# Side-chain swaps in a nanobody against proteasome assembly chaperone 3

Target, proteasome assembly chaperone 3 from Ostreococcus: MFPPRSGACACEIASVHTEFLITEYTDRVLVVATQIGKLGTVYHLRRDVPGELSLQRADADALADDEGLARCETLIGRRDDATLDACARRIGEVLFARGLEKPIVCALGLRSGCGLEAKRAVASTAIERASELLGIAQ

Starting nanobody, numbered sequentially rather than by an antibody scheme: QVQLVEYGGGSVQAGGYLRLSCVASGSISGINIMGWYRQAPGKERELVASILDESFTYYADSVKGRFTISRDNAKNTVYLQMNSLKPEDTAVYYCAALRLRRGLSEYWGQGTQVTVSS

Modelled complex:
């Protein structure tokens, strides 16, 4: 296989066509979810080193069972959209909890009307498709 | 349908430099990753560098700090600047594109030879 290991899928989320691309490089994973055919906001997600500060920053909406293992930085797109930030963080926290050690570049190109429930579905889908490609199942 | 054509290969002495370009003929819509692969005689093809959009780059460890990938979307062209070339960089270099648009598609160029002599 010549390119890095990659997989794609599509589904309808809140009646909007949504495409996913997962690519595994030797030093990172790319996760793309798009409704607009563009990258949108791009986040860098890193496994956080265990500590009290990491536990204190747990996102209550994102991961009830996780230890808050993800640090999330916006690389492109400076937005005041807390639910989009939470979507990206949830993707990272679950994948890291499932054993992914590589950092993630996570691109979310969602339409402007994508609400919280749709974003949760986006995160769940990205998590499951990435887990399948990467061989990290729960 | 996309066709990729590489330019800029050739022979140089160790320590030299080359710049490769890859021109895409055809419309690339949607999200795509473009990159450079190389294959030395008797070895498997390996990813050298790739770029997503104009900003997100990846480099193999063997070329970090020496090679730079860049992209000019207005010209549908991807470049690989190769500095401080070493004999182990000798290979056929291939341009490739991975495109997400209602499924995943791969496109490959024909390759261009790079030879680095001691």
């Amino acid at each position: 296989m010549f390119p890095p290991r990659s997989g794609a899928c599509a589904c309808e989320i809140a009646s909007v066509h949504t495409e996913f691309l997962i690519t595994e490089y030797t030093d990172r994973v790319l996760v793309v979810a798009t409704q607009i055919g563009k990258l949108g906001t791009v986040y860098h997600l890193r496994r956080d080193v265990p500590g009290e500060l990491s536990l204190q920053r747990a996102d209550a909406d994102a991961l009830a069972d996780d230890e808050g293992l993800a640090r999330c930085e916006t690389l492109i797109g400076r937005r005041d959209d807390a639910t989009l930030d939470a979507c990206a963080r949830r993707i990272g926290e679950v994948l890291f909890a499932r054993g992914l050690e590589k950092p993630i570049v996570c691109a979310l190109g969602l339409r402007s009307g994508c609400g919280l429930e749709a974003k949760r579905a986006v995160a769940s889908t990205a998590i499951e498709r990435a887990s399948e490609l990467l061989g990290i199942a729960q | 349908q996309v066709q990729l054509v590489e330019y800029g290969g050739g022979s140089v002495q160790a320590g030299g430099y080359l710049r490769l370009s890859c021109v895409a003929s055809g419309s690339i819509s949607g999200i795509n990753i473009m990159g450079w692969y190389r294959q030395a005689p008797g070895k498997e093809r390996e990813l050298v560098a790739s770029i997503l959009d104009e900003s997100f780059t990846y480099y193999a460890d063997s070329v970090k700090g020496r090679f730079t990938i860049s992209r000019d979307n207005a010209k549908n062209t991807v470049y690989l600047q190769m500095n401080s070339l070493k004999p182990e960089d000798t290979a056929v270099y291939y341009c490739a594109a991975l495109r997400l648009r209602r499924g995943l598609s791969e496109y490959w160029g024909q390759g261009t030879q790079v030879t680095v002599s001691s």

Every structure and effect on binding here is a computer model's estimate, not a measurement.

## p.Tyr58Ile/p.Leu100Ile

Problem: Does p.Tyr58Ile/p.Leu100Ile improve affinity over the baseline (the best design so far, initially the starting nanobody)?

Solution: No, predicted affinity drops sharply, so the baseline stays. Binder Tyr58 in CDR2 lies against target Tyr25 and Asp27 and hydrogen-bonds to Thr26, while binder Leu100 in CDR3 touches target Glu19. The mutant has no reliable pose. Isoleucine lacks tyrosine's ring and hydroxyl, which may matter, but either swap could be responsible.

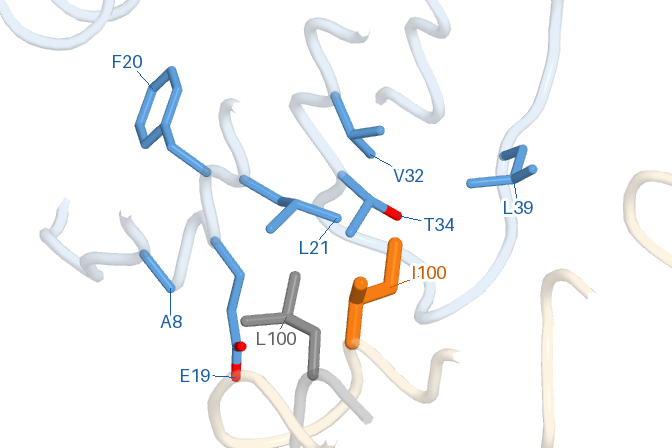
p.Leu100Ile near target Glu19, Phe20 and Leu21, with the old side chain gray, the new one orange and target residues blue. Only one of the repeated predictions is pictured each time, with dashes for its possible hydrogen bonds; the text goes by what most predictions agree on, which may be fewer bonds.

## p.Phe56Val/p.Tyr58Ser

Problem: After p.Phe56Val/p.Tyr58Ser, does the binder attach better?

Solution: No, it is predicted to attach far less well. Binder Phe56 in CDR2 sits in a hydrophobic patch of target Leu39, Val42, Leu75, Ile76 and Val105. Shrinking both aromatics probably removes too much packing, and the model cannot place the mutant with confidence.

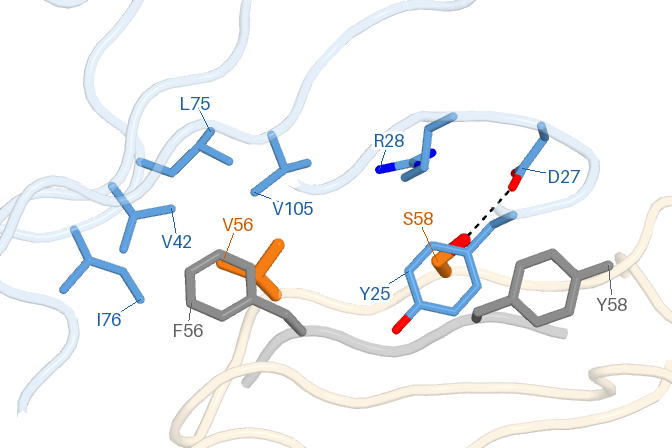
p.Phe56Val/p.Tyr58Ser with target Tyr25, Asp27, Val42 and Ile76.

## p.Ser55Thr/p.Arg99Val

Problem: What's the likely effect of p.Ser55Thr/p.Arg99Val?

Solution: Likely a gain in binding, and this mutant becomes the baseline. Binder Ser55 only grazes target Ile76, whereas threonine, with its extra methyl, packs against it. Binder Tyr37 also gains contact with target Pro4. Neither residue at binder position 99 steadily touches the target, though an indirect contribution remains possible.

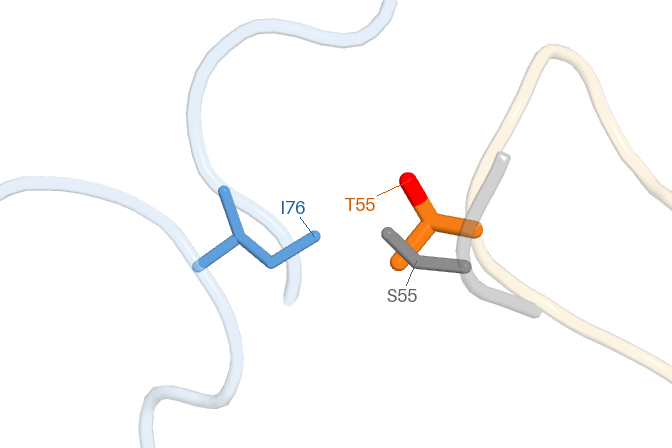
p.Ser55Thr beside target Ile76.

## p.Ser50Leu/p.Thr57Ile

Problem: Hypothetically, would p.Ser50Leu/p.Thr57Ile make binding worse or better?

Solution: Much worse, by prediction, with no dependable pose. In CDR2, binder Ser50 hydrogen-bonds to target Tyr25, and binder Thr57 has a backbone hydrogen bond with target Arg28. Leucine's side chain cannot replace the serine bond and may crowd the site.

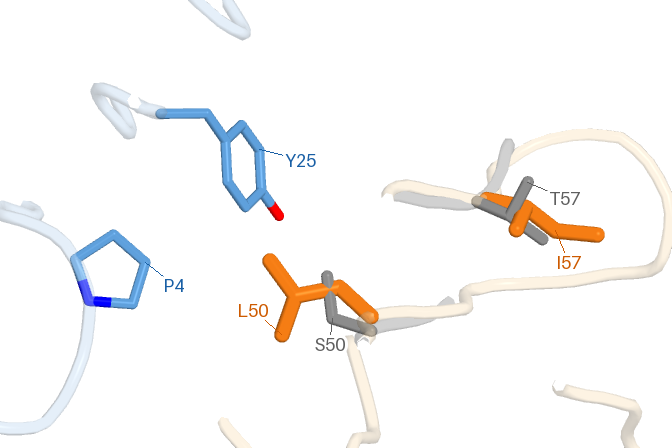
p.Ser50Leu/p.Thr57Ile laid onto the earlier pose, with target Pro4 and Tyr25.

## p.Tyr58Phe/p.Leu100Phe

Problem: What consequence do you predict p.Tyr58Phe/p.Leu100Phe has for target engagement?

Solution: Probably weaker engagement. Binder Phe58 keeps its ring against target Tyr25 and Arg28 but loses the Thr26 hydrogen bond and the Asp27 contact. Binder Phe100 adds target Ala8, Phe20 and Leu21, yet binder Gly103 loses its backbone bond to target Glu19. The extra packing apparently fails to repay the lost bonds.

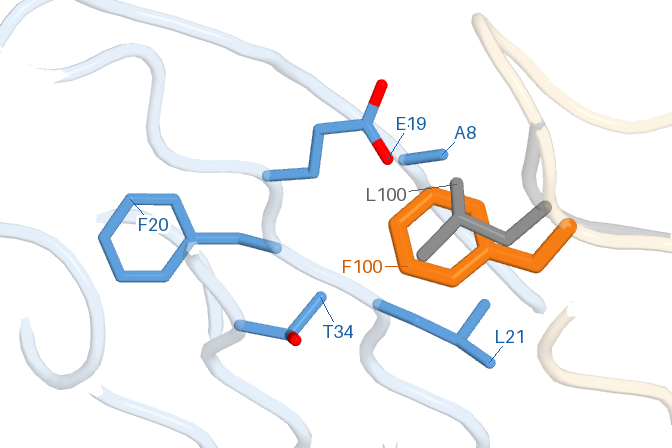
p.Leu100Phe among target Ala8, Glu19, Phe20 and Leu21.

## p.Ser50Arg/p.Leu52Asn

Problem: Could you tell me whether p.Ser50Arg/p.Leu52Asn improves affinity?

Solution: No, computed affinity falls steeply, and the pose is uncertain. Binder Leu52 in CDR2 rests on target Leu30 and Leu39, which are poor partners for polar asparagine. Arginine may also be too long for serine's place beside target Tyr25.

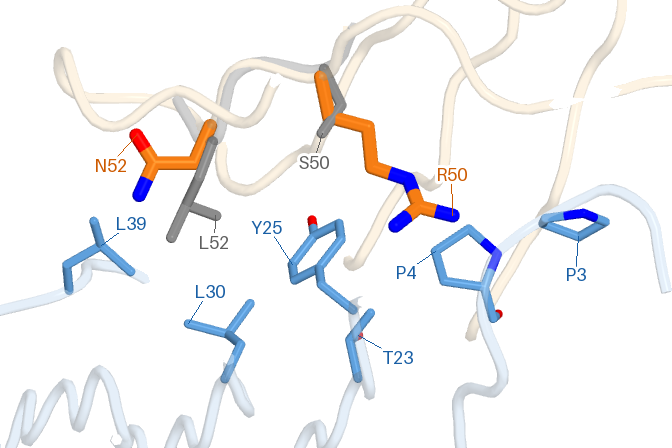
p.Ser50Arg/p.Leu52Asn laid onto the earlier pose, with target Tyr25, Leu30 and Leu39.

## p.Ile31Ser/p.Tyr58Ser/p.Leu98Tyr/p.Arg102Asn

Problem: Does the binder attach better after p.Ile31Ser/p.Tyr58Ser/p.Leu98Tyr/p.Arg102Asn?

Solution: No, modelled attachment is far poorer. Binder Ile31 in CDR1 covers target Thr34, Gly37, Lys38 and Leu39. In CDR3, binder Arg102 hydrogen-bonds to target His17 and Glu19, and binder Leu98 brushes target Ser6. With Tyr58 replaced too and no credible pose, the cause cannot be singled out.

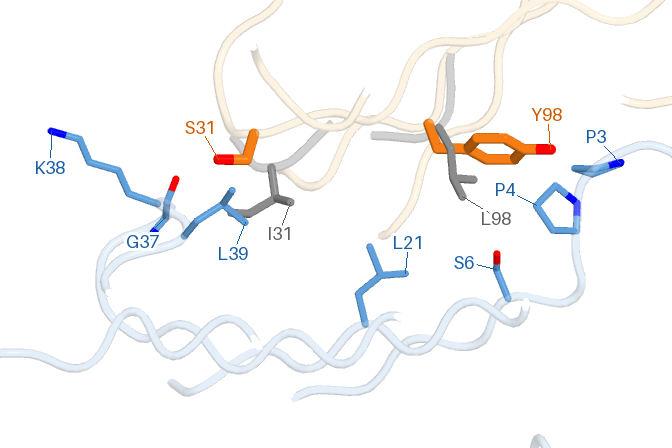
p.Ile31Ser/p.Leu98Tyr laid onto the earlier pose, with target Ser6, Gly37, Lys38 and Leu39.

## p.Ile33Leu/p.Asp53Gly

Problem: What's the likely effect of p.Ile33Leu/p.Asp53Gly?

Solution: Likely a loss in binding. Binder Ile33 in CDR1 lightly touches target Leu21, Thr23, Tyr25 and Leu30, while leucine reaches only Thr23 and Tyr25. Binder Gly53 gives up aspartate's contact with target Leu39. Both swaps thin the interface, and their shares are unclear.

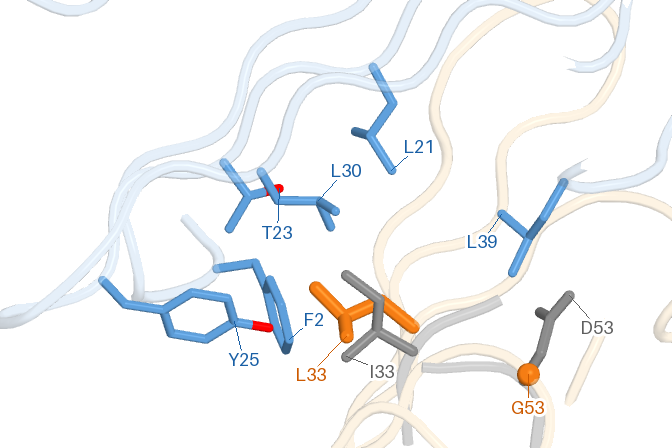
p.Ile33Leu/p.Asp53Gly with target Leu21, Thr23, Tyr25, Leu30 and Leu39.

## p.Ser50Trp/p.Leu100Tyr

Problem: Would p.Ser50Trp/p.Leu100Tyr make the binder worse or better?

Solution: Far worse, the model predicts, and it finds no convincing pose. Bulky rings replace the binder's serine beside target Tyr25 and its leucine beside target Glu19. Crowding at either site is plausible.

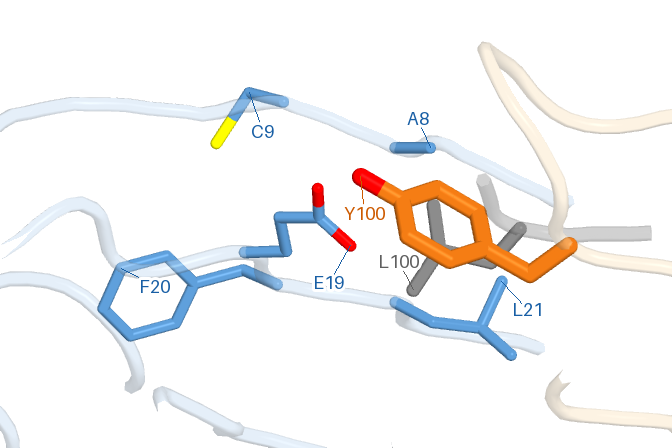
p.Leu100Tyr near target Ala8, Glu19, Phe20 and Leu21.

## p.Phe56Tyr/p.Arg102Ser

Problem: How do you predict p.Phe56Tyr/p.Arg102Ser affects engagement?

Solution: Probably much weaker engagement. Binder Tyr56 leaves target Val42, Leu75 and Ile76 to touch Val105 and hydrogen-bond to Arg28, suggesting that a hydroxyl suits the greasy patch poorly. Binder Ser102 keeps the backbone bond to target Glu19 but loses His17. Binder Thr57 and Gly103 lose their backbone bonds, and like charges approach: binder Asp61 with target Asp27, and binder Lys64 with target Arg28.

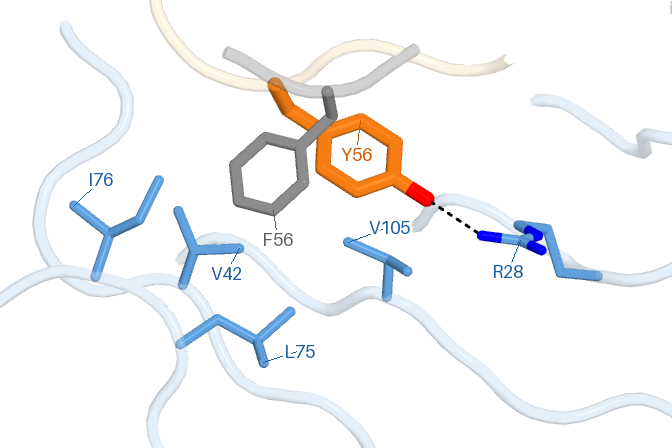
p.Phe56Tyr with target Arg28, Val42, Leu75, Ile76 and Val105.

## p.Ile33Val/p.Thr55Leu

Problem: Would you tell me whether p.Ile33Val/p.Thr55Leu improves affinity?

Solution: No, predicted affinity drops greatly. Binder Leu55 still meets target Ile76, but binder Val33 trades isoleucine's light contacts for target Phe2, and binder Tyr37 loses target Pro4. The target's N-terminus may have shifted, though these contacts hardly explain so large a loss.

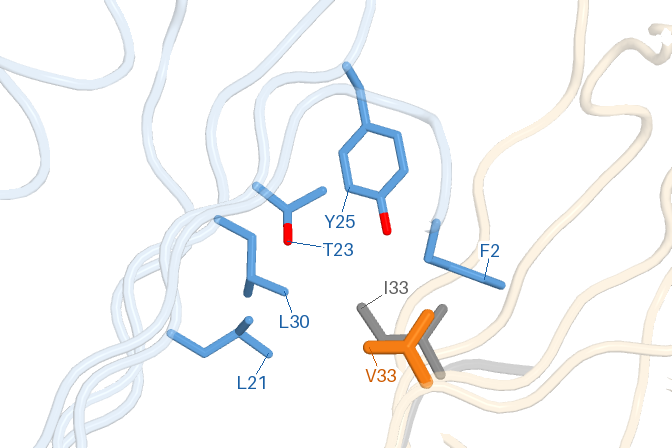
p.Ile33Val with target Phe2, Leu21, Thr23, Tyr25 and Leu30.

## p.Leu100Met/p.Leu104Arg

Problem: After p.Leu100Met/p.Leu104Arg, is attachment better than before?

Solution: No, the mutant is expected to attach less well. Binder Met100 adds target Phe20 and Leu21, but binder Arg104 exchanges leucine's packing on target Ala8 and Leu21 for a hydrogen bond to the Ser6 backbone. The bond from binder Gly103 to target Glu19 also goes. A charged side chain may suit this nonpolar strand surface poorly.

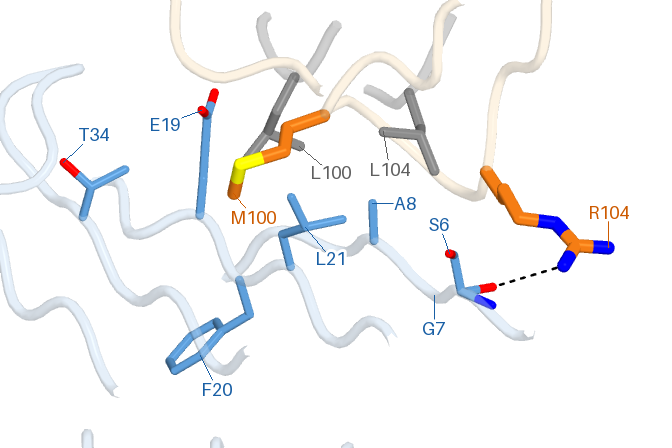
p.Leu100Met/p.Leu104Arg with target Ser6, Ala8, Glu19 and Leu21.

## p.Ser50Asp/p.Phe56Leu

Problem: What's the likely effect of p.Ser50Asp/p.Phe56Leu?

Solution: Likely a gain in binding, so the baseline takes both swaps. Binder Asp50 keeps the hydrogen bond to target Tyr25 and now packs against it too, and a carboxylate is a good acceptor for a tyrosine hydroxyl. Binder Leu56 holds target Val42 but loses Leu75 and Ile76. The contacts point toward aspartate, but neither swap is tested alone.

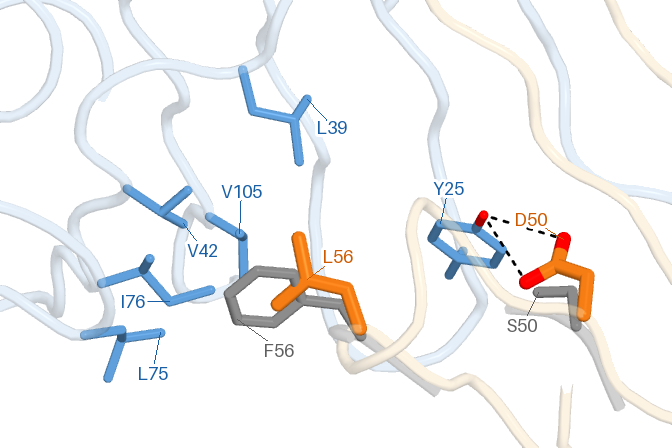
p.Ser50Asp/p.Phe56Leu with target Tyr25, Val42, Leu75 and Ile76.

## p.Leu56Val/p.Tyr58Phe/p.Leu100Val/p.Leu104Tyr

Problem: Hypothetically, would p.Leu56Val/p.Tyr58Phe/p.Leu100Val/p.Leu104Tyr make binding worse or better?

Solution: Much worse, as modelled. Binder Val56 only skims target Val42 and Val105, so it seems too short, and binder Phe58 again lacks the bond to target Thr26. Binder Val100 moves from target Glu19 to Leu21, which binder Tyr104 no longer covers, and binder Gly103 loses its bond to target Glu19.

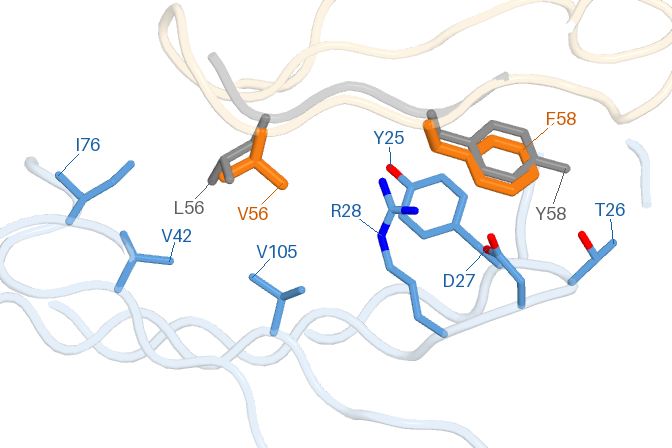
p.Leu56Val/p.Tyr58Phe with target Tyr25, Thr26, Val42 and Val105.

## p.Asp53Gly/p.Leu98Ser/p.Arg101Gly/p.Gly103His

Problem: What do you predict p.Asp53Gly/p.Leu98Ser/p.Arg101Gly/p.Gly103His does to engagement?

Solution: Probably stronger engagement, making this the new baseline. The new binder residues do little directly: Gly53 and Ser98 have no steady contact, Gly101 grazes target Glu19, and His103 grazes target Ala8. Backbone bonds from binder positions 102 and 103 to target Glu19 vanish, as does binder Leu104's contact with target Ala8.

However, binder Ile31, Leu56 and Leu100 gain target Val32, Val105 and Phe20, respectively. The loops may settle into better hydrophobic packing, with no single swap clearly responsible. Evidently the Glu19 bonds are dispensable, and p.Asp53Gly, earlier part of a losing pair, is tolerated here.

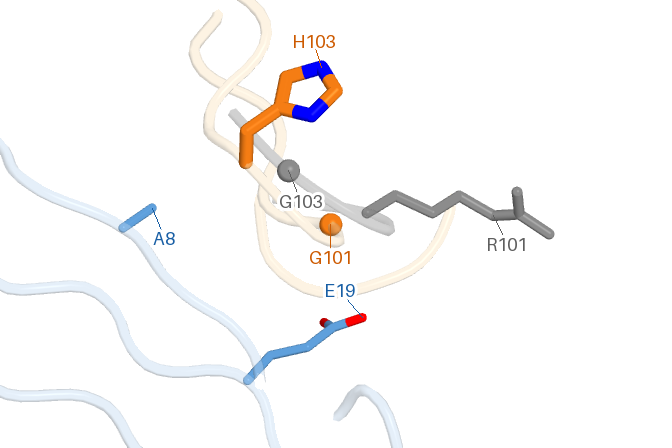
p.Arg101Gly/p.Gly103His with target Ala8 and Glu19.

## p.Ile31Phe/p.Leu100Phe

Problem: Could you tell me whether p.Ile31Phe/p.Leu100Phe improves affinity?

Solution: No, expected affinity drops sharply. Binder Phe31 loses target Val32, which binder Phe100 picks up while leaving target Glu19. Binder Tyr58 loses target Asp27, and binder Leu104 loses target Leu21. The larger rings may displace their neighbours.

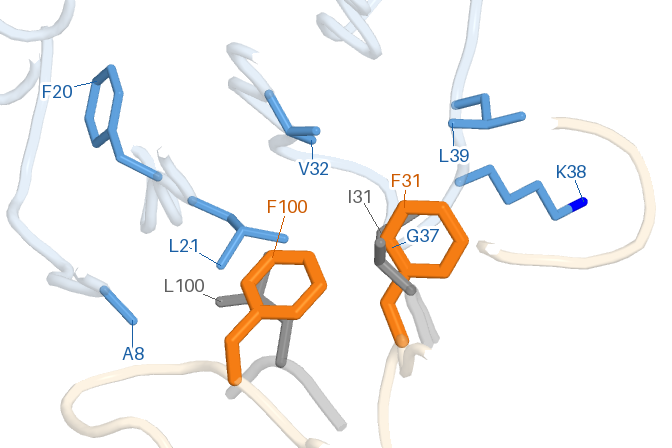
p.Ile31Phe/p.Leu100Phe with target Phe20, Leu21, Val32 and Leu39.

## p.Ile33Val/p.Asp50Ser/p.Leu52Ala/p.Tyr58Leu

Problem: Does the binder attach better after p.Ile33Val/p.Asp50Ser/p.Leu52Ala/p.Tyr58Leu?

Solution: No, it is predicted to attach far less well, without a trustworthy pose. Binder Ala52 is probably too small to cover target Leu30 and Leu39, and binder Leu58 cannot bond to target Thr26 as tyrosine does. Binder positions 33 and 50 also shrink beside target Tyr25, although earlier baselines accommodate Ser50.

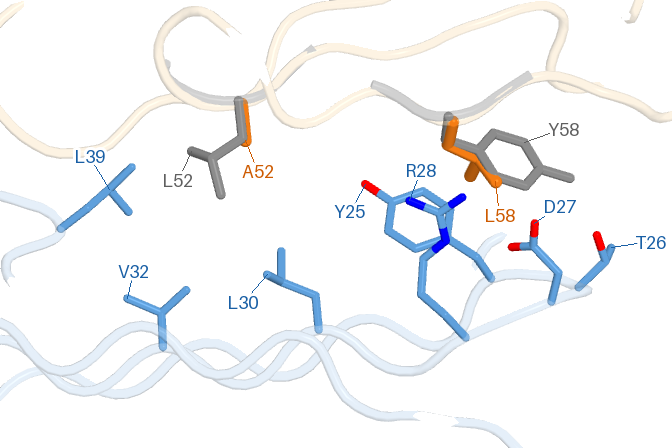
p.Leu52Ala/p.Tyr58Leu laid onto the earlier pose, with target Tyr25, Thr26, Leu30 and Leu39.

## The resulting design

The best design carries p.Ser50Asp/p.Asp53Gly/p.Ser55Thr/p.Phe56Leu/p.Leu98Ser/p.Arg99Val/p.Arg101Gly/p.Gly103His. It is predicted to bind far better than the starting nanobody, through a confidently modelled interface.

Final sequence: QVQLVEYGGGSVQAGGYLRLSCVASGSISGINIMGWYRQAPGKERELVADILGETLTYYADSVKGRFTISRDNAKNTVYLQMNSLKPEDTAVYYCAASVLGRHLSEYWGQGTQVTVSS

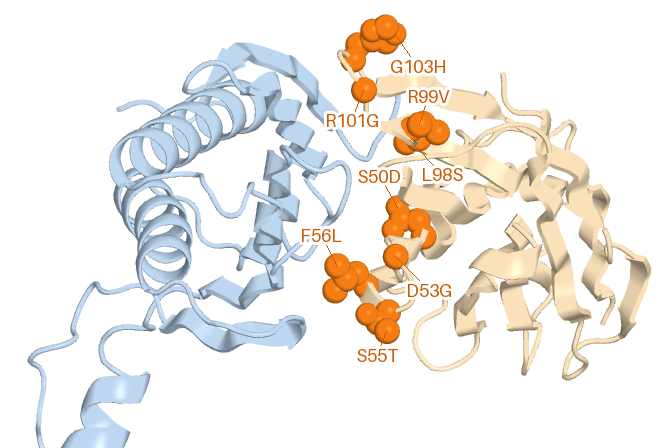
The whole final complex, with the target pale blue, the binder pale orange and side chains that differ from the start as orange spheres.

## What this target wants

Around target Tyr25 to Arg28, the predictions favor a short hydrogen-bonding residue at binder position 50 and tyrosine at 58, supported by a backbone bond from binder Thr57 and a salt bridge from binder Lys64 to target Asp27.

Elsewhere they favor medium-sized aliphatic side chains. Binder Ile31 and Leu52 flank target Leu39, binder Leu56 covers target Val42, Ile76 and Val105, and binder Leu100 and Leu104 meet target Leu21. Binder Arg102 lies against target Ala10 and His17, while framework Tyr37, Arg45 and Leu47 cradle the target's N-terminus.

The predictions argue against bulk at binder positions 31, 50 and 100, small or polar residues at 52 and 56, and replacing Ile33, Tyr58, Arg102 or Leu104. Because swaps always come in groups, these preferences are inferences from patterns across the mutants.